Side-chain replacements in a nanobody against a thioredoxin family protein

The target was a thioredoxin family protein from Gammaproteobacteria: MPIIKHLDQQSFTEALFNPEQQGQIAIIYFSASWCQPCKNMQPIFEQLPLYLDSSAINFGIVDIAQSPTLAPMYGIKSVPSIALFNDSRLVAIVAGEVSLQHAITKIRSALPID

The starting nanobody, numbered sequentially along its chain, was: QVQLVESGGGVVQPGRSLRLSCAASGFTLSTTYIGWYRQAPGKQRELVASIIVSDDSTNYADSVKGRFTISRDNSKNTMYLQMNSLKPEDTAVYYCAKADLFGSDFYFYWGQGTQVTVSS

Computed backbone of the complex, before any changes:
């Protein structure tokens, strides 16, 4: 089963960076515990590793209240949001409640994965 | 405009108590979350304690559980942090915060901070 980590400030930074290779891919879910759309979208986010080649992808969840500076740092103003990182750079956001297929399609169009 | 003003910080010896206050002005009905955060020198700002407005549920950082208590007085538009059994590692600038959630959009508002120093 793929591992999806709940990230704090430090582990978020570690999820974006691999010192032994360039092009580390991270797919990070921004959420708030009191946000019902976030609760609805979380099981969809958690299925993503089953449909993407997850061996080289870091998956994580950020609670915007627990780590309140991370979302603004990347201009993320809404929850739920799936933020797509390539080589420590934000390349796209999948915002809101979307179907699993829509999320996969958007992710594959934005990241160099199959 | 929303404004948060902290007070009650100071220098105390280990084992003592402090009570922080946060007075809010420019109140908005969209507030869904209130919290206390702290930032020690060279470290990231971290959550200390919070209340979710809809059900008054509370959350605490593991490092402060059993020692700190968050509360609020809606009639005074004020939130509090009671800090008991203070330790040197509690030394930090303490910030109050509120979050407004409009649909999916979120906005955090911060106070200016109040210094708490725990040293012998």
């Amino acid at each position: 089963m793929p591992i999806i980590k709940h990230l704090d400030q430090q582990s978020f930074t570690e999820a974006l960076f691999n010192p032994e290779q360039q092009g580390q891919i991270a797919i990070i879910y921004f959420s708030a515990s009191w946000c019902q759309p976030c609760k609805n979208m979380q099981p969809i986010f958690e299925q993503l590793p089953l449909y993407l080649d997850s061996s080289a992808i870091n998956f994580g969840i950020v609670d915007i209240a627990q780590s309140p500076t991370l979302a603004p740092m990347y201009g993320i103003k809404s929850v739920p949001s799936i933020a797509l990182f390539n080589d420590s750079r934000l390349v796209a956001i999948v915002a809101g409640e979307v179907s699993l297929q829509h999320a996969i399609t958007k992710i594959r169009s934005a990241l160099p994965i199959d | 405009q929303v404004q948060l003003v902290e007070s009650g910080g100071g220098v105390v010896q280990p084992g003592r108590s402090l009570r922080l206050s946060c007075a809010a002005s420019g109140f908005t009905l969209s507030t869904t979350y209130i919290g206390w955060y702290r930032q020690a020198p060279g470290k990231q700002r971290e959550l200390v304690a919070s209340i979710i407005v809809s059900d008054d549920s509370t959350n605490y950082a593991d490092s402060v559980k059993g020692r700190f208590t968050i509360s609020r007085d809606n009639s005074k538009n004020t939130m509090y942090l009671q800090m008991n059994s203070l330790k040197p590692e509690d030394t930090a600038v303490y910030y109050c915060a509120k979050a407004d959630l409009f649909g999916s959009d979120f906005y955090f508002y911060w106070g200016q901070g109040t210094q708490v120093t725990v040293s012998s």

All structures and effects on binding described here were computed predictions, not measurements.

1. The F106R change, in the binder's CDR3, was predicted to hurt badly, and the starting design remained the running best. F106 had rested against target residues I64, A71, I76, K77, S78 and V79, with a backbone hydrogen bond to K77. The arginine variant could not be placed reliably on the target, probably because this largely nonpolar patch was a poor home for a charge.

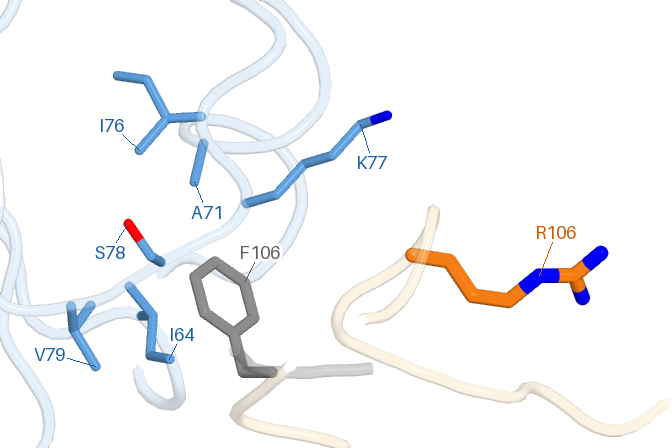
F106R laid onto the earlier pose, with the old side chain in gray, the new one in orange, and target I64, A71, I76, K77, S78 and V79 in blue. Here and below, any dashes link polar atoms that lie close in one sampled model; only those that persist from model to model count as bonds in the text.

2. In the T32D variant, predicted recognition of the target improved over the running best. In CDR1, threonine had both touched target W34 and formed a hydrogen bond with it, whereas aspartate kept only the packing. That hydrogen bond was evidently dispensable, although the contacts did not explain the gain. T32D was carried forward.

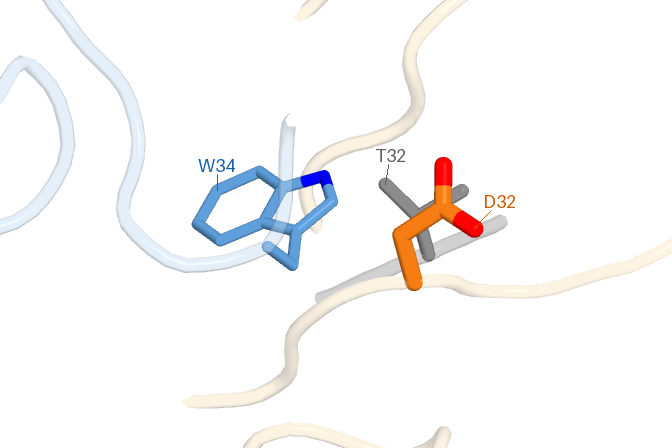
T32D beside target W34.

3. The computed binding outcome for L101G, compared with the running best, was a loss. The CDR3 leucine had lain against target W34 and C35, while glycine offered only a backbone hydrogen bond to W34. Binder F102 now reached target C35 and P37, the backbone bond to target V79 passed from binder S104 to G103, and binder F106 lost target A71 and I76. Glycine probably both removed useful nonpolar surface and loosened the loop, and L101 was retained.

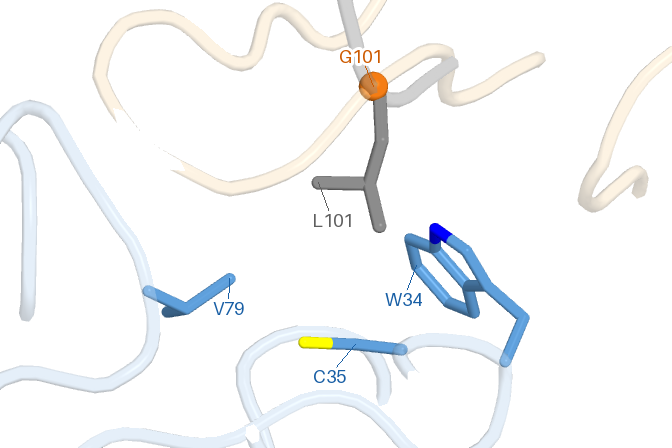
L101G with target W34, C35 and V79.

4. The D32N variant was modelled to be about as good a binder as the running best. Asparagine met target W34 just as the similarly shaped aspartate had, suggesting that a negative charge was not needed here. D32 stayed.

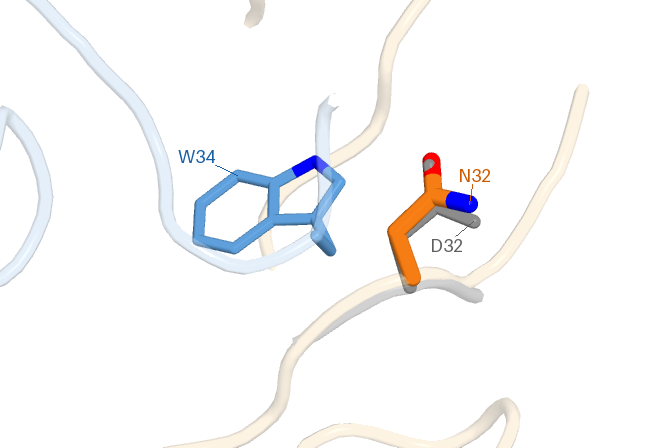
D32N next to target W34.

5. The F106L change seemed to do little to predicted binding and was not adopted. Leucine kept the contact with target I64 and the backbone bond to K77 but gave up the ring's other packing, while binder L101 gained a contact with target V79. A smaller hydrophobic side chain was apparently enough at this position.

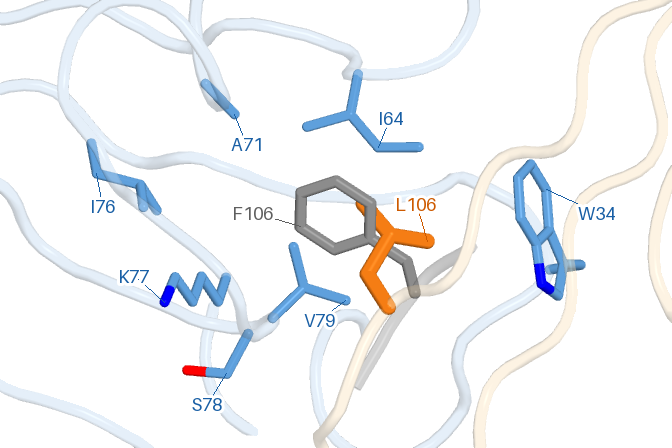
F106L among target W34, I64, A71, I76, K77, S78 and V79.

6. In the variant combining D105A and F106A, modelled recognition was far poorer than in the running best. Position 105 only grazed the target before and after. A106 lost all of the phenylalanine's packing, and its backbone bonded to target V79 instead of K77. The binder shifted, bringing its R45 against target P68 and T69, moving its L101 from target C35 to P37, and parting its Y33 and L47 from target A65 and Q66, respectively. Losing the ring was the likelier cause, but neither replacement was tested alone, and both were dropped.

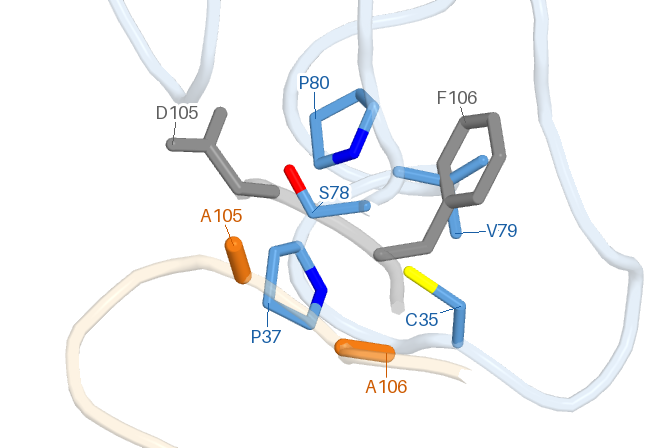
D105A and F106A, with the old binder laid onto the new pose, near target C35, P37, S78, V79 and P80.

7. Against the running best, the predicted outcome for S104N was a wash. Both residues joined CDR3 to target V79 through a hydrogen bond between backbones, which requires no particular side-chain group. Serine was kept.

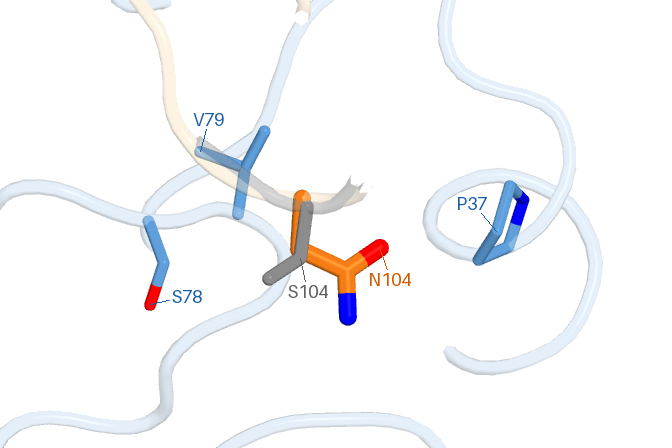
S104N with target P37, S78 and V79.

8. The Y33I variant was predicted to be a worse binder than the running best. The CDR1 tyrosine had spanned target W34 and A65, but isoleucine touched only W34. The shorter, branched side chain presumably lacked the reach to bridge the two, and Y33 stayed.

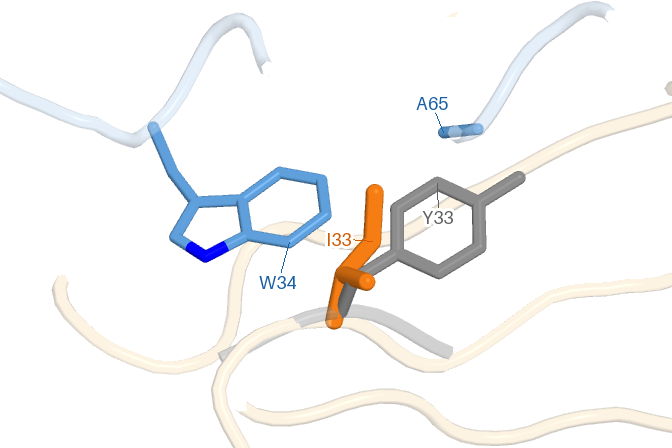
Y33I beside target W34 and A65.

9. Together, the D32W and S104Q changes appeared to hurt computed binding severely, and neither was kept. W32 still touched target W34, and Q104 preserved the backbone bond to target V79. Elsewhere, binder F108 gained target W34 while binder L101 lost target C35. The bulky tryptophan may have disturbed the packing around W34, but its effect could not be separated from the glutamine's.

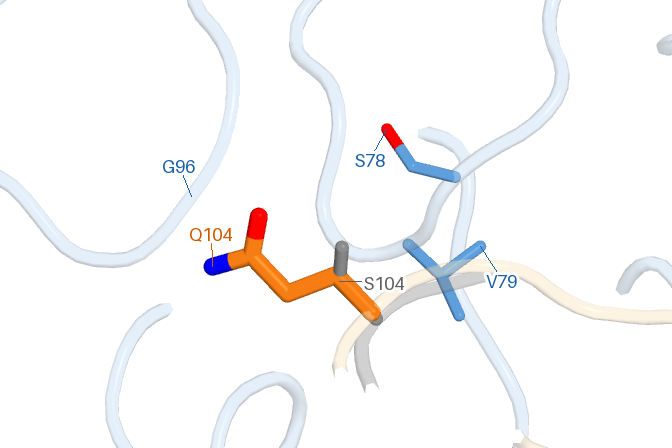
S104Q with target S78, V79 and G96.

10. In the S104T variant, expected recognition of the target was about equal to that of the running best. The backbone bond to target V79 persisted, and threonine's extra methyl group found no new partner. The replacement was set aside.

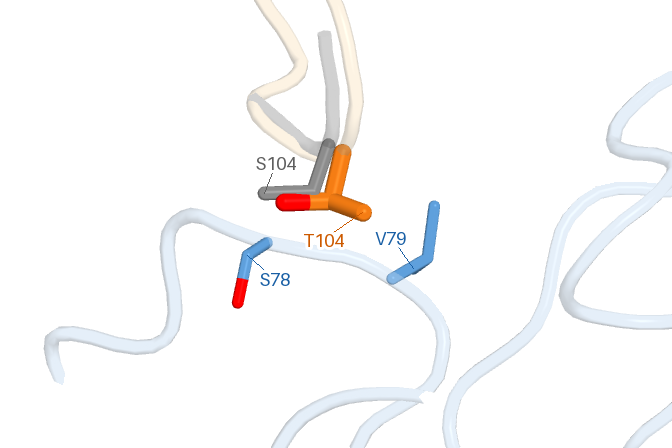
S104T next to target S78 and V79.

11. The modelled binding outcome for F102V, relative to the running best, was a gain. Neither residue at this CDR3 position made a lasting contact with the target, but the neighbouring L101 now reached target V79. Any benefit was therefore probably indirect, perhaps through the influence of a smaller, branched residue on loop shape. F102V joined T32D in the running best.

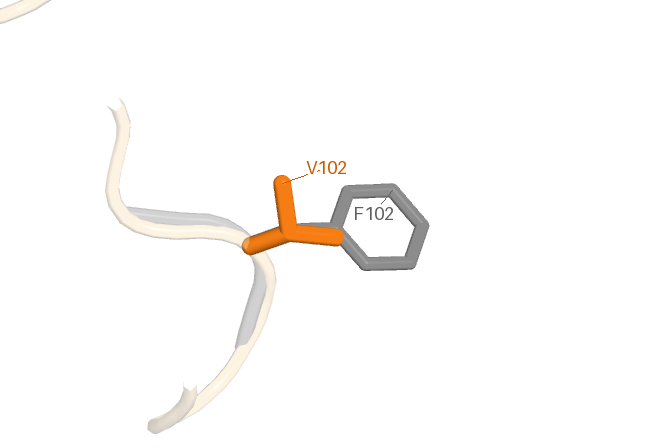
F102V, with no target residue near enough to be drawn.

12. The D105N variant was computed to bind about as well as the running best, and D105 was retained. Both residues merely brushed target K77 and S78, so the charge seemed to contribute little. Binder L101 lost its contact with target V79 at no evident cost, which cautioned against crediting that contact for the previous gain.

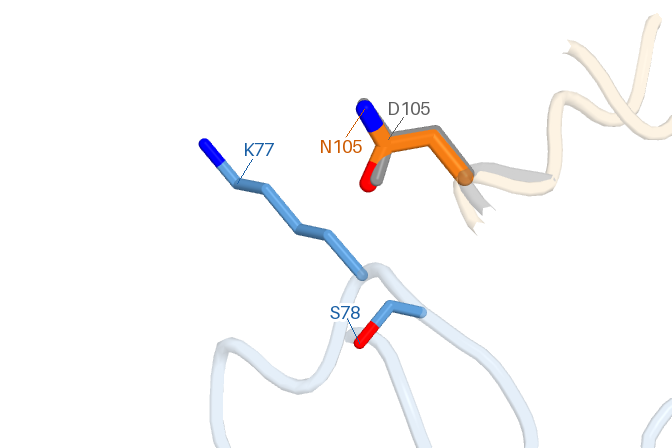
D105N near target K77 and S78.

13. The F108H change was predicted to weaken binding sharply. The CDR3 phenylalanine had covered target I64, A65 and P68. Histidine kept I64 and P68 and added a hydrogen bond to the I64 backbone, but lost A65. The new bond apparently could not make up for placing a smaller, more polar ring on a nonpolar surface, and F108 stayed.

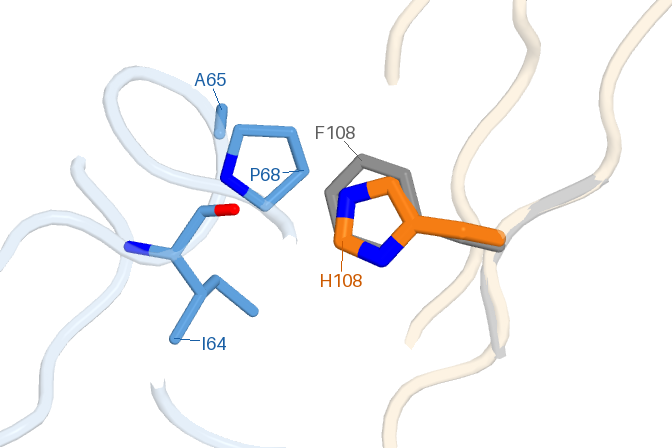
F108H with target I64, A65 and P68.

14. In the variant pairing A99I with S104R, both in CDR3, predicted recognition was better than in the running best. Alanine had touched only target W34, whereas isoleucine also reached A65, which binder F108 ceased to contact. Arginine kept the backbone bond to target V79, added a hydrogen bond to S78 and lay against G96. Either larger side chain could have helped by engaging more of the target, so the credit could not be divided. Both were carried forward.

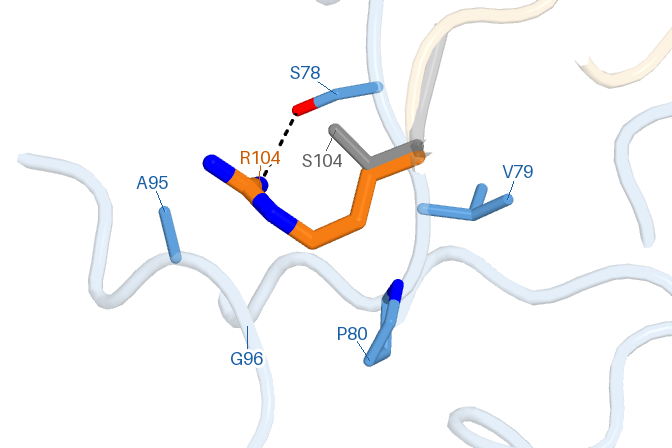
S104R among target S78, V79, P80, A95 and G96.

15. With the running best as the point of comparison, V102Y made no appreciable difference to computed binding. Tyrosine, like valine, formed no persistent contact with the target. The contacts did not explain why this ring was tolerated when phenylalanine had earlier fared worse than valine. V102 was kept.

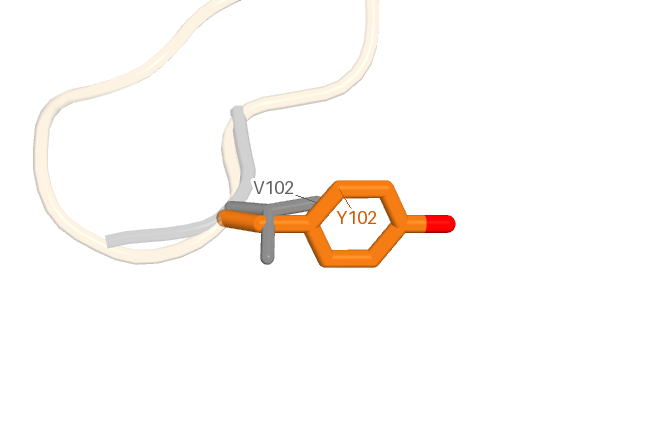
V102Y, with no target residue close enough to show.

16. The I52L variant was expected to be roughly as good a binder as the running best. Both isomers leaned on target W34 from CDR2, suggesting that nonpolar bulk mattered more here than the position of the branch. I52 was retained.

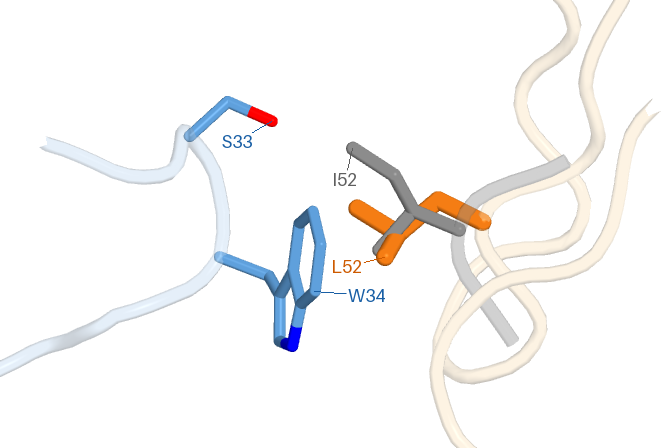
I52L beside target S33 and W34.

The best design overall was variant 14, which carried T32D, A99I, F102V and S104R. Its interface was modelled with confidence, and it was predicted to bind far better than the starting design.

Its sequence was: QVQLVESGGGVVQPGRSLRLSCAASGFTLSTDYIGWYRQAPGKQRELVASIIVSDDSTNYADSVKGRFTISRDNSKNTMYLQMNSLKPEDTAVYYCAKIDLVGRDFYFYWGQGTQVTVSS

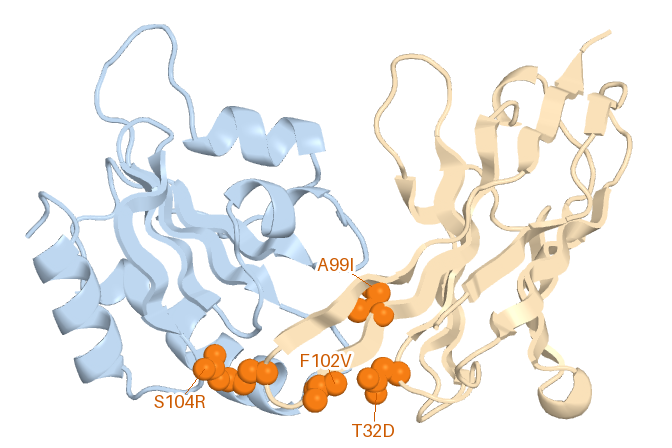
The whole final complex, with the target in pale blue, the binder in pale orange, and side chains that differ from the start as orange spheres.

The predictions favored a binder that covered two neighbouring, largely nonpolar regions of this target. Around target W34 and C35, they preferred tyrosine to isoleucine at binder position 33 and leucine to glycine at 101, and accepted isoleucine or leucine at 52. Position 32 did best with aspartate or asparagine. Around target I64 and P68, they favored phenylalanine at binder position 108 and a sizeable hydrophobic residue, phenylalanine or leucine, at 106. The binder's framework residues Y37, Q44, L47 and W110 also touched the target but were never varied.

Backbone hydrogen bonds from binder positions 104 and 106 tied CDR3 to target V79 and K77. Position 104 accepted several polar side chains, and arginine there was favored in combination with isoleucine at 99. Away from close contact, valine or tyrosine suited 102, and aspartate or asparagine suited 105.

The predictions argued against arginine at 106, histidine at 108, and the pairs D105A with F106A and D32W with S104Q. Overall, they favored preserving the nonpolar packing and backbone pairing, and an extra hydrogen bond was no substitute for a well-matched hydrophobic side chain.